Side-chain requirements for a nanobody against YtxJ

An isoleucine on a helix of the bacillithiol system redox-active protein YtxJ, from Bacteroidota, lies among aromatic side chains of the starting nanobody. All structures and outcomes here are computed rather than measured, each effect reflecting how a structure prediction model rates the interface.

Target sequence: MDWNYINQLSELEAAIKLSEDKPVLLFKHSTRCSISTGALSRLERKWETETGKKVTPYFLDLIRYRQLSDAIAIQTGVQHESPQLIVLHKGKVLYSASHNGIVYDEIIESLHAA

Starting nanobody: DVQLVESGGGLVQPGGSLRLSCAASGFTLSDYPIGWFRQAPGKEREFIGAIQWEDGAKYYAISERGRFTISRDNSKNTLYLQMNSLRPEDTAVYYCAAWEWVDEGDSRYPEIVYWGQGTLVTVSS

The predicted pose of the binder on its target:
């Protein structure tokens, strides 16, 4: 699984702009939290090459980049939680889930409903 | 005293453009997260976009499709919203606001600390 890392606002804005064309997955990860590590591991185990053709995955260290996490919350209208995964496409949130509610098969299903 | 004063609203035809201004007094715009909101009749207030106070980078609601541009003039302590290709659905009262981020348990949300009085934009034939 090849993550695209968001370390500054310009990278976040570029990801959101790309989501007007191809779905984008924003994963907000906490380096202090075993729930985040577990969610990441489950996602990576199920991720396939074909998945990357349907959605572009972006990774945010929400502890290090708190202001970018804040920007995601206000831009999407999805209240912050940790960990959190948000799928964006064409100005809409297709999927959002937090903690142990982050489920790969539900993410894939959200892409079909788009 | 702290004030945010919006101006530049008015009646415009569909496809037209307007530039809104938000003049701040009593505080420095670059010290807060600050941006534009609007409220259409019978609808909830919605976020349009903001400027980061540190580097002046801009960001917008994901529903914004590039018709609106935010800018800031620090020498005039003024925030602007350039609106192009206006549609009847853009009819709303437009507000500028400054906020703080508040932690409450596992939740984190913006709390508005200063609001403007709003400026009305009407897009009609």
């Amino acid at each position: 699984m090849d993550w695209n890392y968001i370390n500054q606002l310009s990278e976040l804005e570029a990801a959101i702009k790309l989501s007007e064309d191809k779905p984008v997955l924003l994963f907000k990860h906490s380096t202090r939290c075993s729930i985040s590590t577990g969610a990441l591991s489950r996602l990576e185990r199920k991720w396939e090459t074909e998945t990357g053709k349907k959605v572009t995955p972006y990774f945010l260290d929400l502890i290090r980049y708190r202001q970018l996490s804040d920007a995601i919350a206000i831009q999407t209208g999805v209240q912050h939680e940790s960990p959190q995964l948000i799928v964006l496409h064409k100005g809409k949130v297709l999927y959002s889930a937090s903690h142990n509610g982050i489920v790969y098969d539900e993410i894939i299903e959200s892409l079909h409903a788009a | 005293d702290v004030q945010l004063v919006e101006s530049g609203g008015g009646l415009v035809q569909p496809g037209g453009s307007l530039r809104l201004s938000c003049a701040a007094s009593g505080f420095t715009l670059s010290d807060y997260p600050i941006g534009w909101f609007r409220q259409a009749p019978g609808k909830e207030r919605e976020f349009i976009g903001a400027i980061q106070w540190e580097d002046g980078a801009k960001y917008y609601a994901i529903s914004e499709r590039g018709r609106f541009t935010i800018s800031r003039d620090n020498s005039k302590n003024t925030l602007y919203l350039q609106m192009n290709s206006l549609r009847p659905e853009d009819t709303a009262v437009y507000y500028c606001a400054a906020w703080e981020w508040v932690d409450e348990g596992d939740s984190r949300y913006p709390e508005i600390v200063y609001w403007g009085q709003g400026t009305l934009v009407t897009v009609s034939s």

Numbering runs sequentially along each chain and follows no antibody scheme. The isoleucine, target Ile74, meets binder Phe47, Tyr59, Trp99 and Trp101. On one side, binder framework residues Tyr60 and Ile62 hydrogen-bond through their backbones to target Gln75. On the other, CDR3 residues Asp103 and Arg108 form salt bridges with target Arg66 and Asp70, respectively. Every mutation is in the binder, and each variant is compared with the baseline, the best design so far.

1. Gln52 to Asp changes a CDR2 residue that rests against target Leu9. The variant ranks lower. Asp52 keeps that contact and adds a hydrogen bond to target Gln67, so the cost may lie in placing a charge beside a hydrophobic side chain.

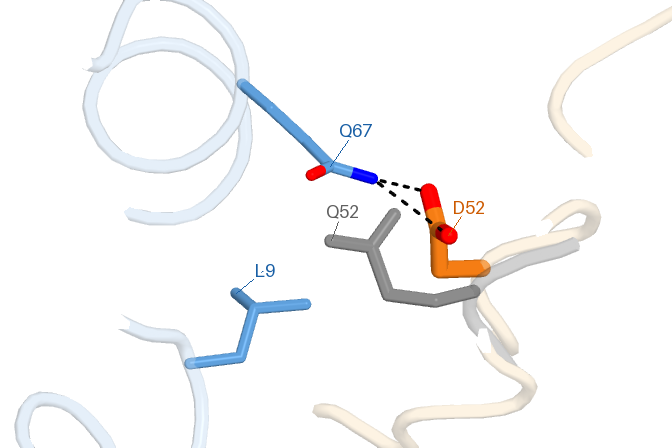
Gln52 to Asp, with the old side chain in gray, the new one in orange, and target Leu9 and Gln67 in blue. Throughout, dashed lines are the polar contacts of just the one model drawn; the description keeps to bonds found in a majority of the models.

2. Tyr59 to Ala removes a CDR2 ring that lies across target Leu9, Ala71, Ile74 and Gln75. The predicted loss is large, and the model cannot place the binder with confidence. A methyl group is probably too small to cover this largely nonpolar patch.

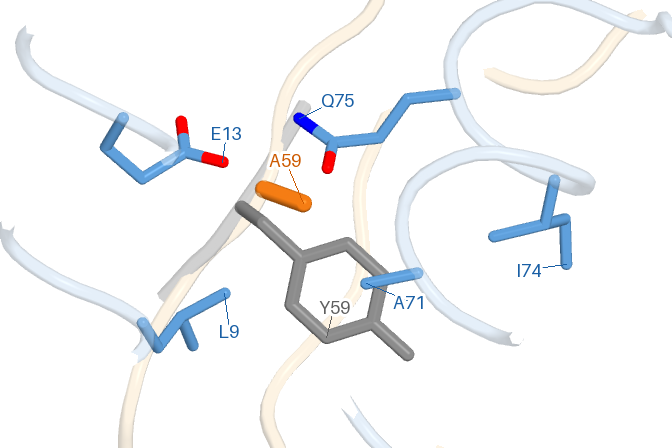
Tyr59 to Ala, superimposed on the baseline pose, with target Leu9, Ala71, Ile74 and Gln75.

3. Trp101 to Arg, Ser107 to Tyr and Pro110 to Ser alter CDR3 together. Trp101 contacts target Asp70 and Ile74, Ser107 grazes target Gln79 and His80, and Pro110 has no consistent partner. This variant ranks far lower. No reliable complex emerges, and lost packing, added bulk or a looser loop could each be responsible.

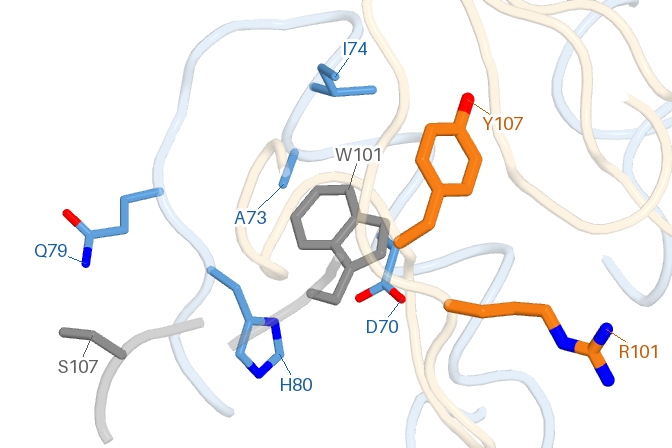
Ser107 to Tyr and Trp101 to Arg, laid over the baseline pose, with target Asp70, Ile74, Gln79 and His80.

4. Gln52 to Ile puts a branched hydrocarbon where the amide meets target Leu9. The result is a far poorer predicted binder whose position is uncertain. Hydrophobicity alone seems insufficient here, and the slender, neutral glutamine may simply fit better.

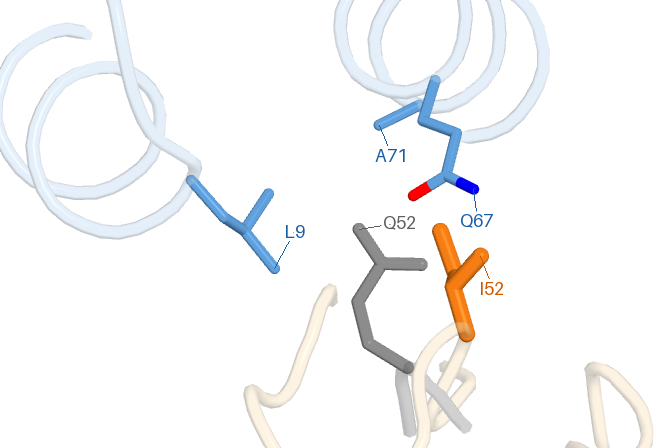
Gln52 to Ile, overlaid on the baseline pose near target Leu9, Gln67 and Ala71.

5. Trp99 to Met replaces a CDR3 indole that lies against target Ile74. A large predicted loss follows, with no dependable binding geometry. Methionine is also hydrophobic, which suggests that the breadth or rigidity of the ring matters, either for covering the isoleucine or for supporting the loop.

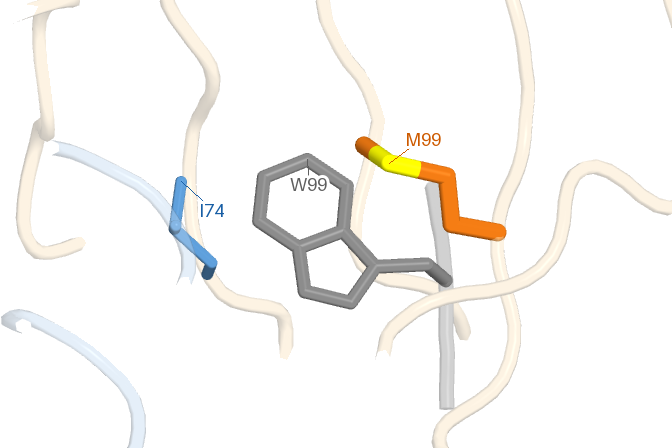
Trp99 to Met beside target Ile74.

6. Tyr59 to Asn offers a small amide in place of the ring spanning target Leu9, Ala71, Ile74 and Gln75. The variant ranks far lower and is not confidently docked. As with alanine, the missing aromatic surface is the likely cause.

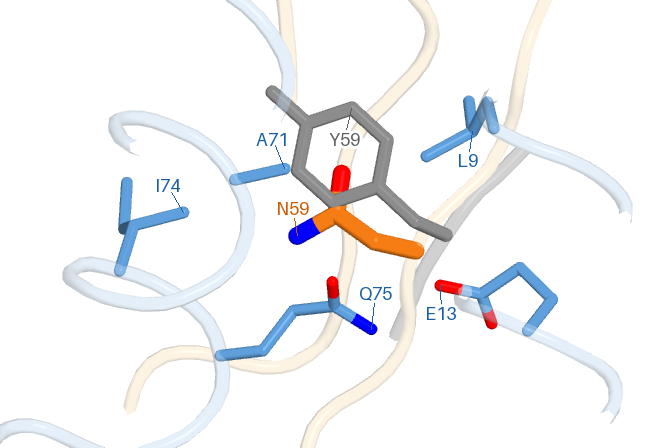
Tyr59 to Asn, superimposed on the baseline pose, with target Leu9, Ala71, Ile74 and Gln75.

7. Gln52 to Tyr and Ala57 to Tyr accompany Trp101 to Gly. Gln52 touches target Leu9, Ala57 only brushes it, and Trp101 covers target Asp70 and Ile74. The combination is a much poorer predicted binder, without a trustworthy pose. The new rings may crowd CDR2, or glycine may slacken CDR3, but these effects cannot be separated.

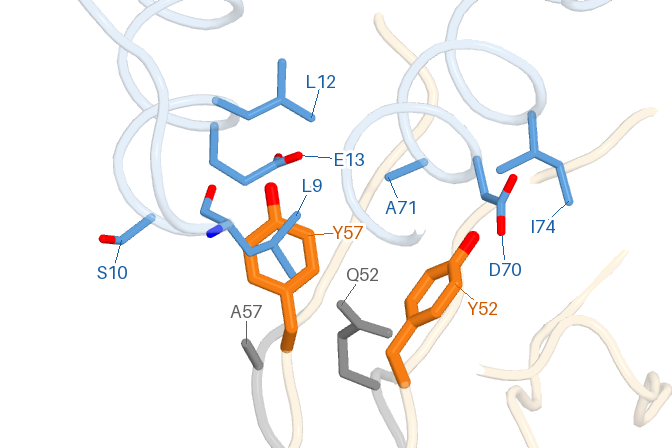
Gln52 to Tyr and Ala57 to Tyr, laid over the baseline pose, with target Leu9, Glu13, Ala71 and Ile74.

8. Trp101 to Met exchanges the indole on target Asp70 and Ile74 for a flexible chain. This is a predicted gain and becomes the baseline. Met101 retains only the Asp70 contact, and binder Asp103 loses its salt bridge to target Arg66. However, binder Ser107 now hydrogen-bonds to target Glu81, binder Arg108 pairs backbone to backbone with target His80, and binder Tyr109 meets target Gln79. The smaller residue may let CDR3 settle along this target loop.

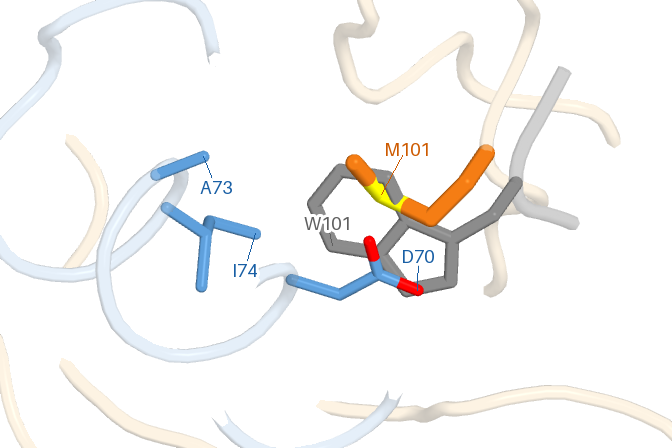
Trp101 to Met beside target Asp70, Ala73 and Ile74.

9. Met101 to Arg, Arg108 to Tyr and Tyr109 to Ser come together. Met101 touches target Asp70, Arg108 forms a salt bridge with it while contacting target Arg66 and His80, and Tyr109 leans on target Gln79. The variant ranks far lower, leaving no credible pose. An arginine at 101 apparently does not make up for what is removed, though no single mutation can be blamed.

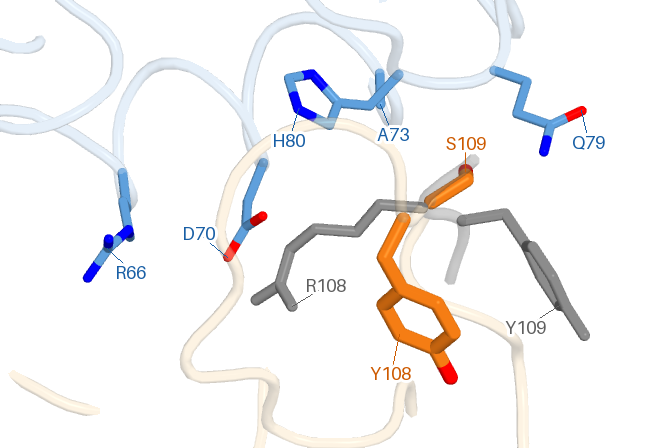
Arg108 to Tyr and Tyr109 to Ser, with target Arg66, Asp70, Gln79 and His80.

10. Met101 to Trp restores the original residue next to target Asp70, alongside Glu104 to Tyr and Asp106 to Gly. Glu104 has no stable contact, and Asp106 just reaches target His80 and Glu81. The predicted loss is large and the binding mode unresolved. Undoing the methionine plausibly contributes, while the other mutations may reshape the loop.

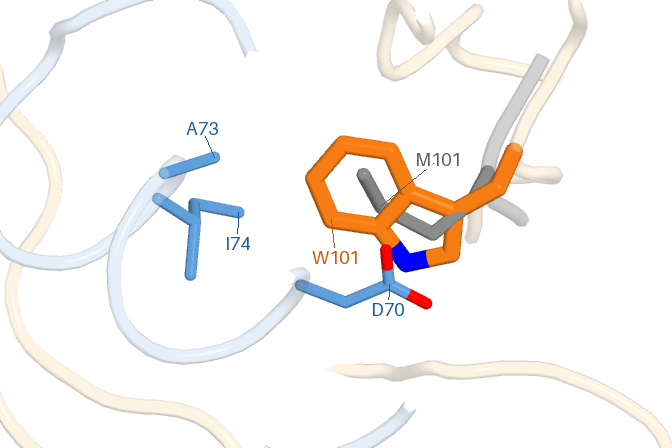
Met101 to Trp beside target Asp70, Ala73 and Ile74.

11. Lys58 to Pro alters a CDR2 residue in marginal contact with target Leu9 and Glu13. The variant ranks higher and is carried forward. Pro58 itself only skims Leu9, but binder Gln52 bonds to the backbone of target Gln67, and binder Trp53 meets target Leu9 and hydrogen-bonds to Gln67. The CDR3 contacts gained in variant 8 disappear. Proline probably acts indirectly, by restricting the CDR2 backbone.

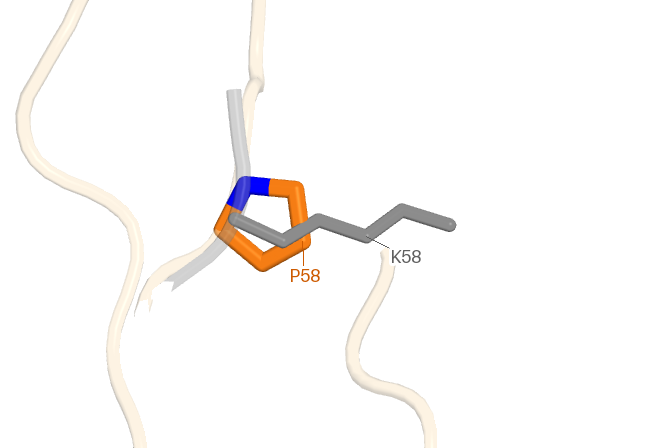
Lys58 to Pro, with no target residue near enough to draw.

12. Asp55 to Leu, Glu100 to Arg and Asp103 to Gln remove three acidic side chains. The first two have no persistent target contact, and Asp103 lightly touches target Arg66. This better predicted binder becomes the baseline. Leu55 lies against target Gln67 and Leu68, binder Asp106 hydrogen-bonds to target His99 and the backbone of target Ser82, and binder Arg108 regains its backbone bond to target His80. The CDR2 contacts gained in variant 11 are lost, while Arg100 remains free and Gln103 peripheral. The new hydrophobic contact is a plausible cause, but the shift in charge could also contribute.

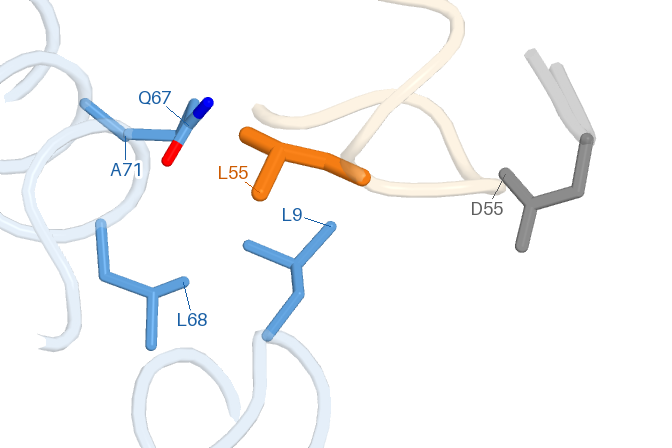
Asp55 to Leu, with the previous binder overlaid on the new pose, near target Leu9, Gln67, Leu68 and Ala71.

13. Met101 to Tyr returns a ring to the position facing target Asp70. The ranking is essentially unchanged, and methionine stays. Tyr101 still contacts Asp70, and binder Arg108 now packs there too, perhaps offsetting the loss of the CDR3 hydrogen bonds to target His80, Ser82 and His99.

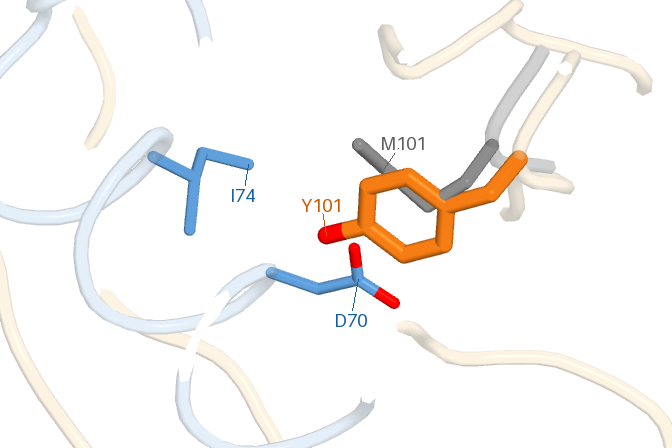
Met101 to Tyr beside target Asp70 and Ile74.

14. Ile34 to Thr changes a CDR1 residue that makes no lasting contact with the target. The variant ranks far lower. Thr34 likewise stays clear of the target, and binder Tyr59 loses touch with target Leu9. That hardly explains so large an effect; a smaller, polar residue may disturb the core beneath the binding loops.

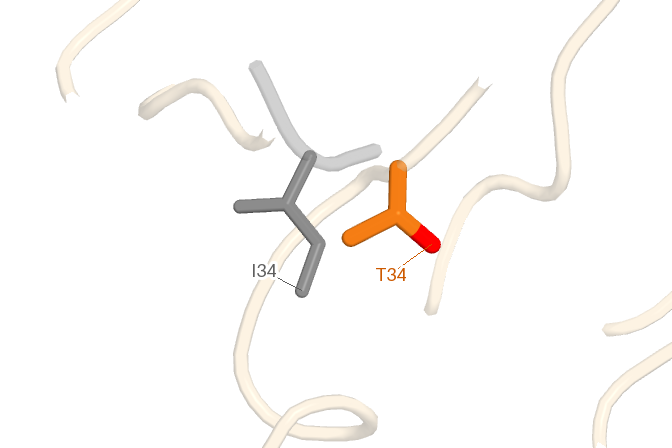
Ile34 to Thr, with no target residue within drawing range.

15. Tyr59 to Ala recurs on the current baseline, where the ring still spans target Leu9, Ala71, Ile74 and Gln75. Again the predicted loss is large and the placement unreliable. The mutations accepted in between do not appear to reduce the dependence on this ring.

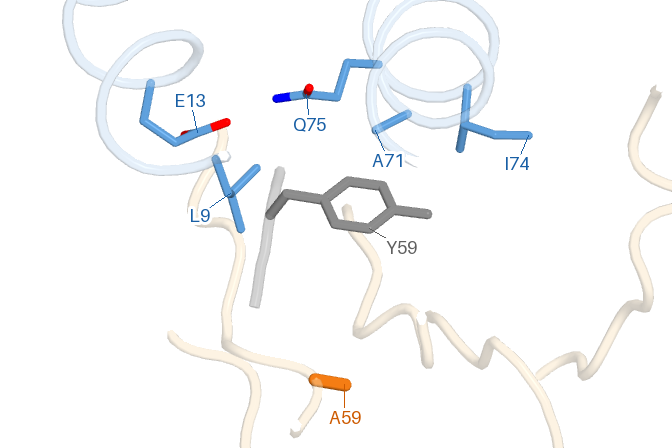
Tyr59 to Ala, laid over the current baseline pose, with target Leu9, Ala71, Ile74 and Gln75.

16. Asp106 to Leu removes a carboxylate that hydrogen-bonds to target His99 and the backbone of target Ser82. The variant ranks about level and is not adopted. Leu106 packs against both residues and makes a main-chain hydrogen bond with Ser82, while binder Ser107 bonds to target Glu81. These contacts seem to substitute evenly for those of the aspartate.

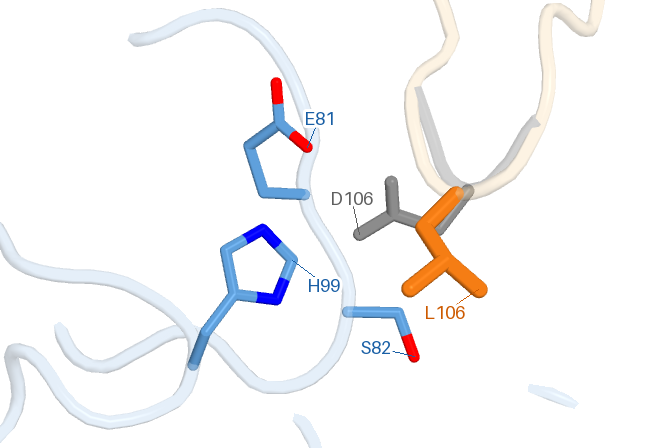
Asp106 to Leu among target Glu81, Ser82 and His99.

17. Leu55 to Trp, Arg108 to Tyr and Pro110 to Tyr introduce three aromatic residues. Leu55 touches target Gln67 and Leu68, Arg108 engages target Arg66, Asp70 and His80, and Pro110 now sits on target Ile74. The outcome is a far poorer predicted binder. The rings keep these neighbours, with Trp55 also reaching target Leu9 and Tyr108 hydrogen-bonding to Arg66. Yet the Asp70 salt bridge and His80 backbone bond vanish, binder Tyr59 leaves Ile74, and binder Asp106 loses its hydrogen bonds. Lost charge pairing and excess bulk may both matter.

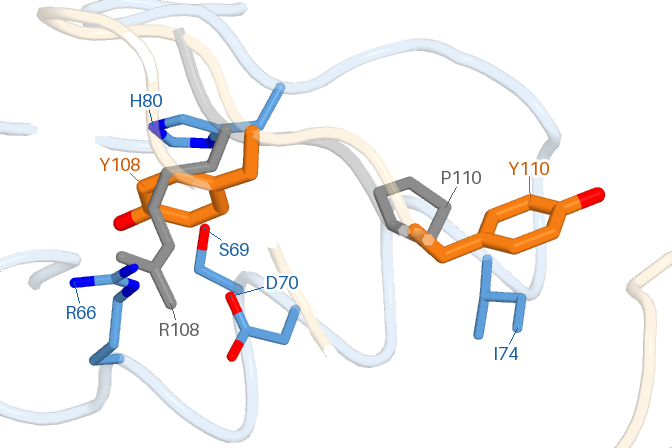
Arg108 to Tyr and Pro110 to Tyr, with target Arg66, Asp70, Ile74 and His80.

18. Tyr59 to Lys, Asp106 to Leu and Arg108 to Val replace, respectively, the ring over target Leu9 and Ile74, the hydrogen bonds to target Ser82 and His99, and the salt bridge to target Asp70. The variant ranks far lower, with no well-defined complex. Since Leu106 alone is tolerated, suspicion falls on the other two mutations.

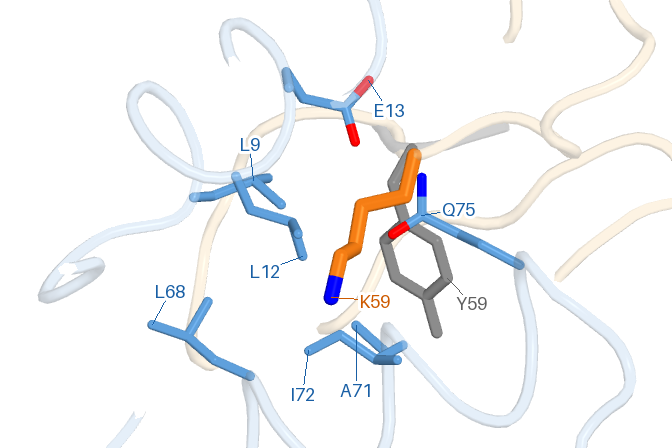
Tyr59 to Lys, superimposed on the baseline pose, with target Leu9, Glu13, Ala71 and Gln75.

19. Leu55 to Asp, Trp99 to Phe and Tyr109 to Pro affect, in turn, the contacts with target Gln67 and Leu68, with target Ile74, and with target Gln79. A large predicted loss results, and the pose is too uncertain to interpret. Reduced hydrophobic cover or a proline kink in CDR3 could account for it.

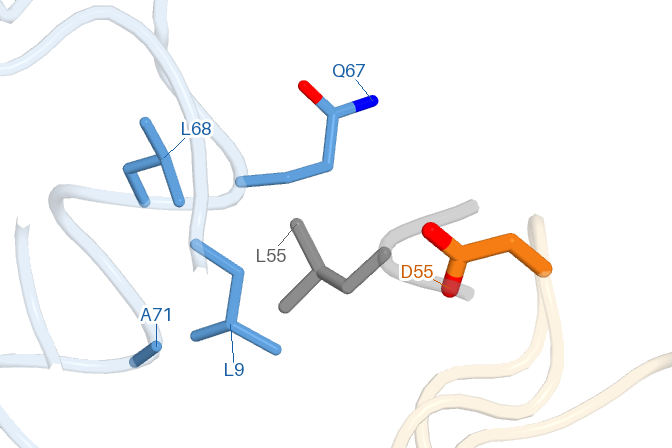
Leu55 to Asp, overlaid on the baseline pose near target Leu9, Gln67, Leu68 and Ala71.

The best design overall is variant 12, which carries Asp55 to Leu, Lys58 to Pro, Glu100 to Arg, Trp101 to Met and Asp103 to Gln. It ranks far higher than the starting nanobody, and its interface is confidently predicted.

Final nanobody: DVQLVESGGGLVQPGGSLRLSCAASGFTLSDYPIGWFRQAPGKEREFIGAIQWELGAPYYAISERGRFTISRDNSKNTLYLQMNSLRPEDTAVYYCAAWRMVQEGDSRYPEIVYWGQGTLVTVSS

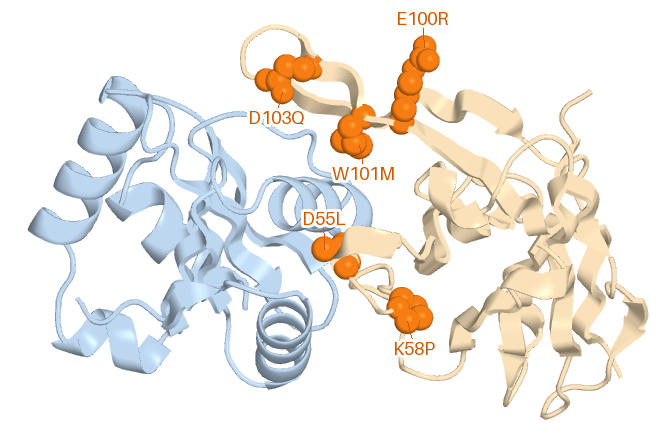
The final complex, with the target in pale blue, the binder in pale orange, and side chains that differ from the start as orange spheres.

The predictions favor a binder that covers target Ile74 and its surroundings with aromatic side chains, notably Tyr59 and Trp99. Framework residues extend this surface, although no mutation tests them: binder Phe47 meets target Ile74 and Gln75, binder Ile62 nestles against target Ile16 and Leu88, and binder Arg65 pairs with target Glu20. Opposite target Asp70, the preferred designs carry methionine or tyrosine at binder position 101 and arginine at 108, and they set Leu55 against target Gln67 and Leu68. The evidence for positions 55 and 108 comes only from combined mutations. In CDR2 the predictions also favor Gln52 and Pro58, while CDR3 position 106 accepts aspartate or leucine. They argue against small side chains at 59, methionine at 99, aspartate or isoleucine at 52, and threonine at 34, even though that position lies outside the interface.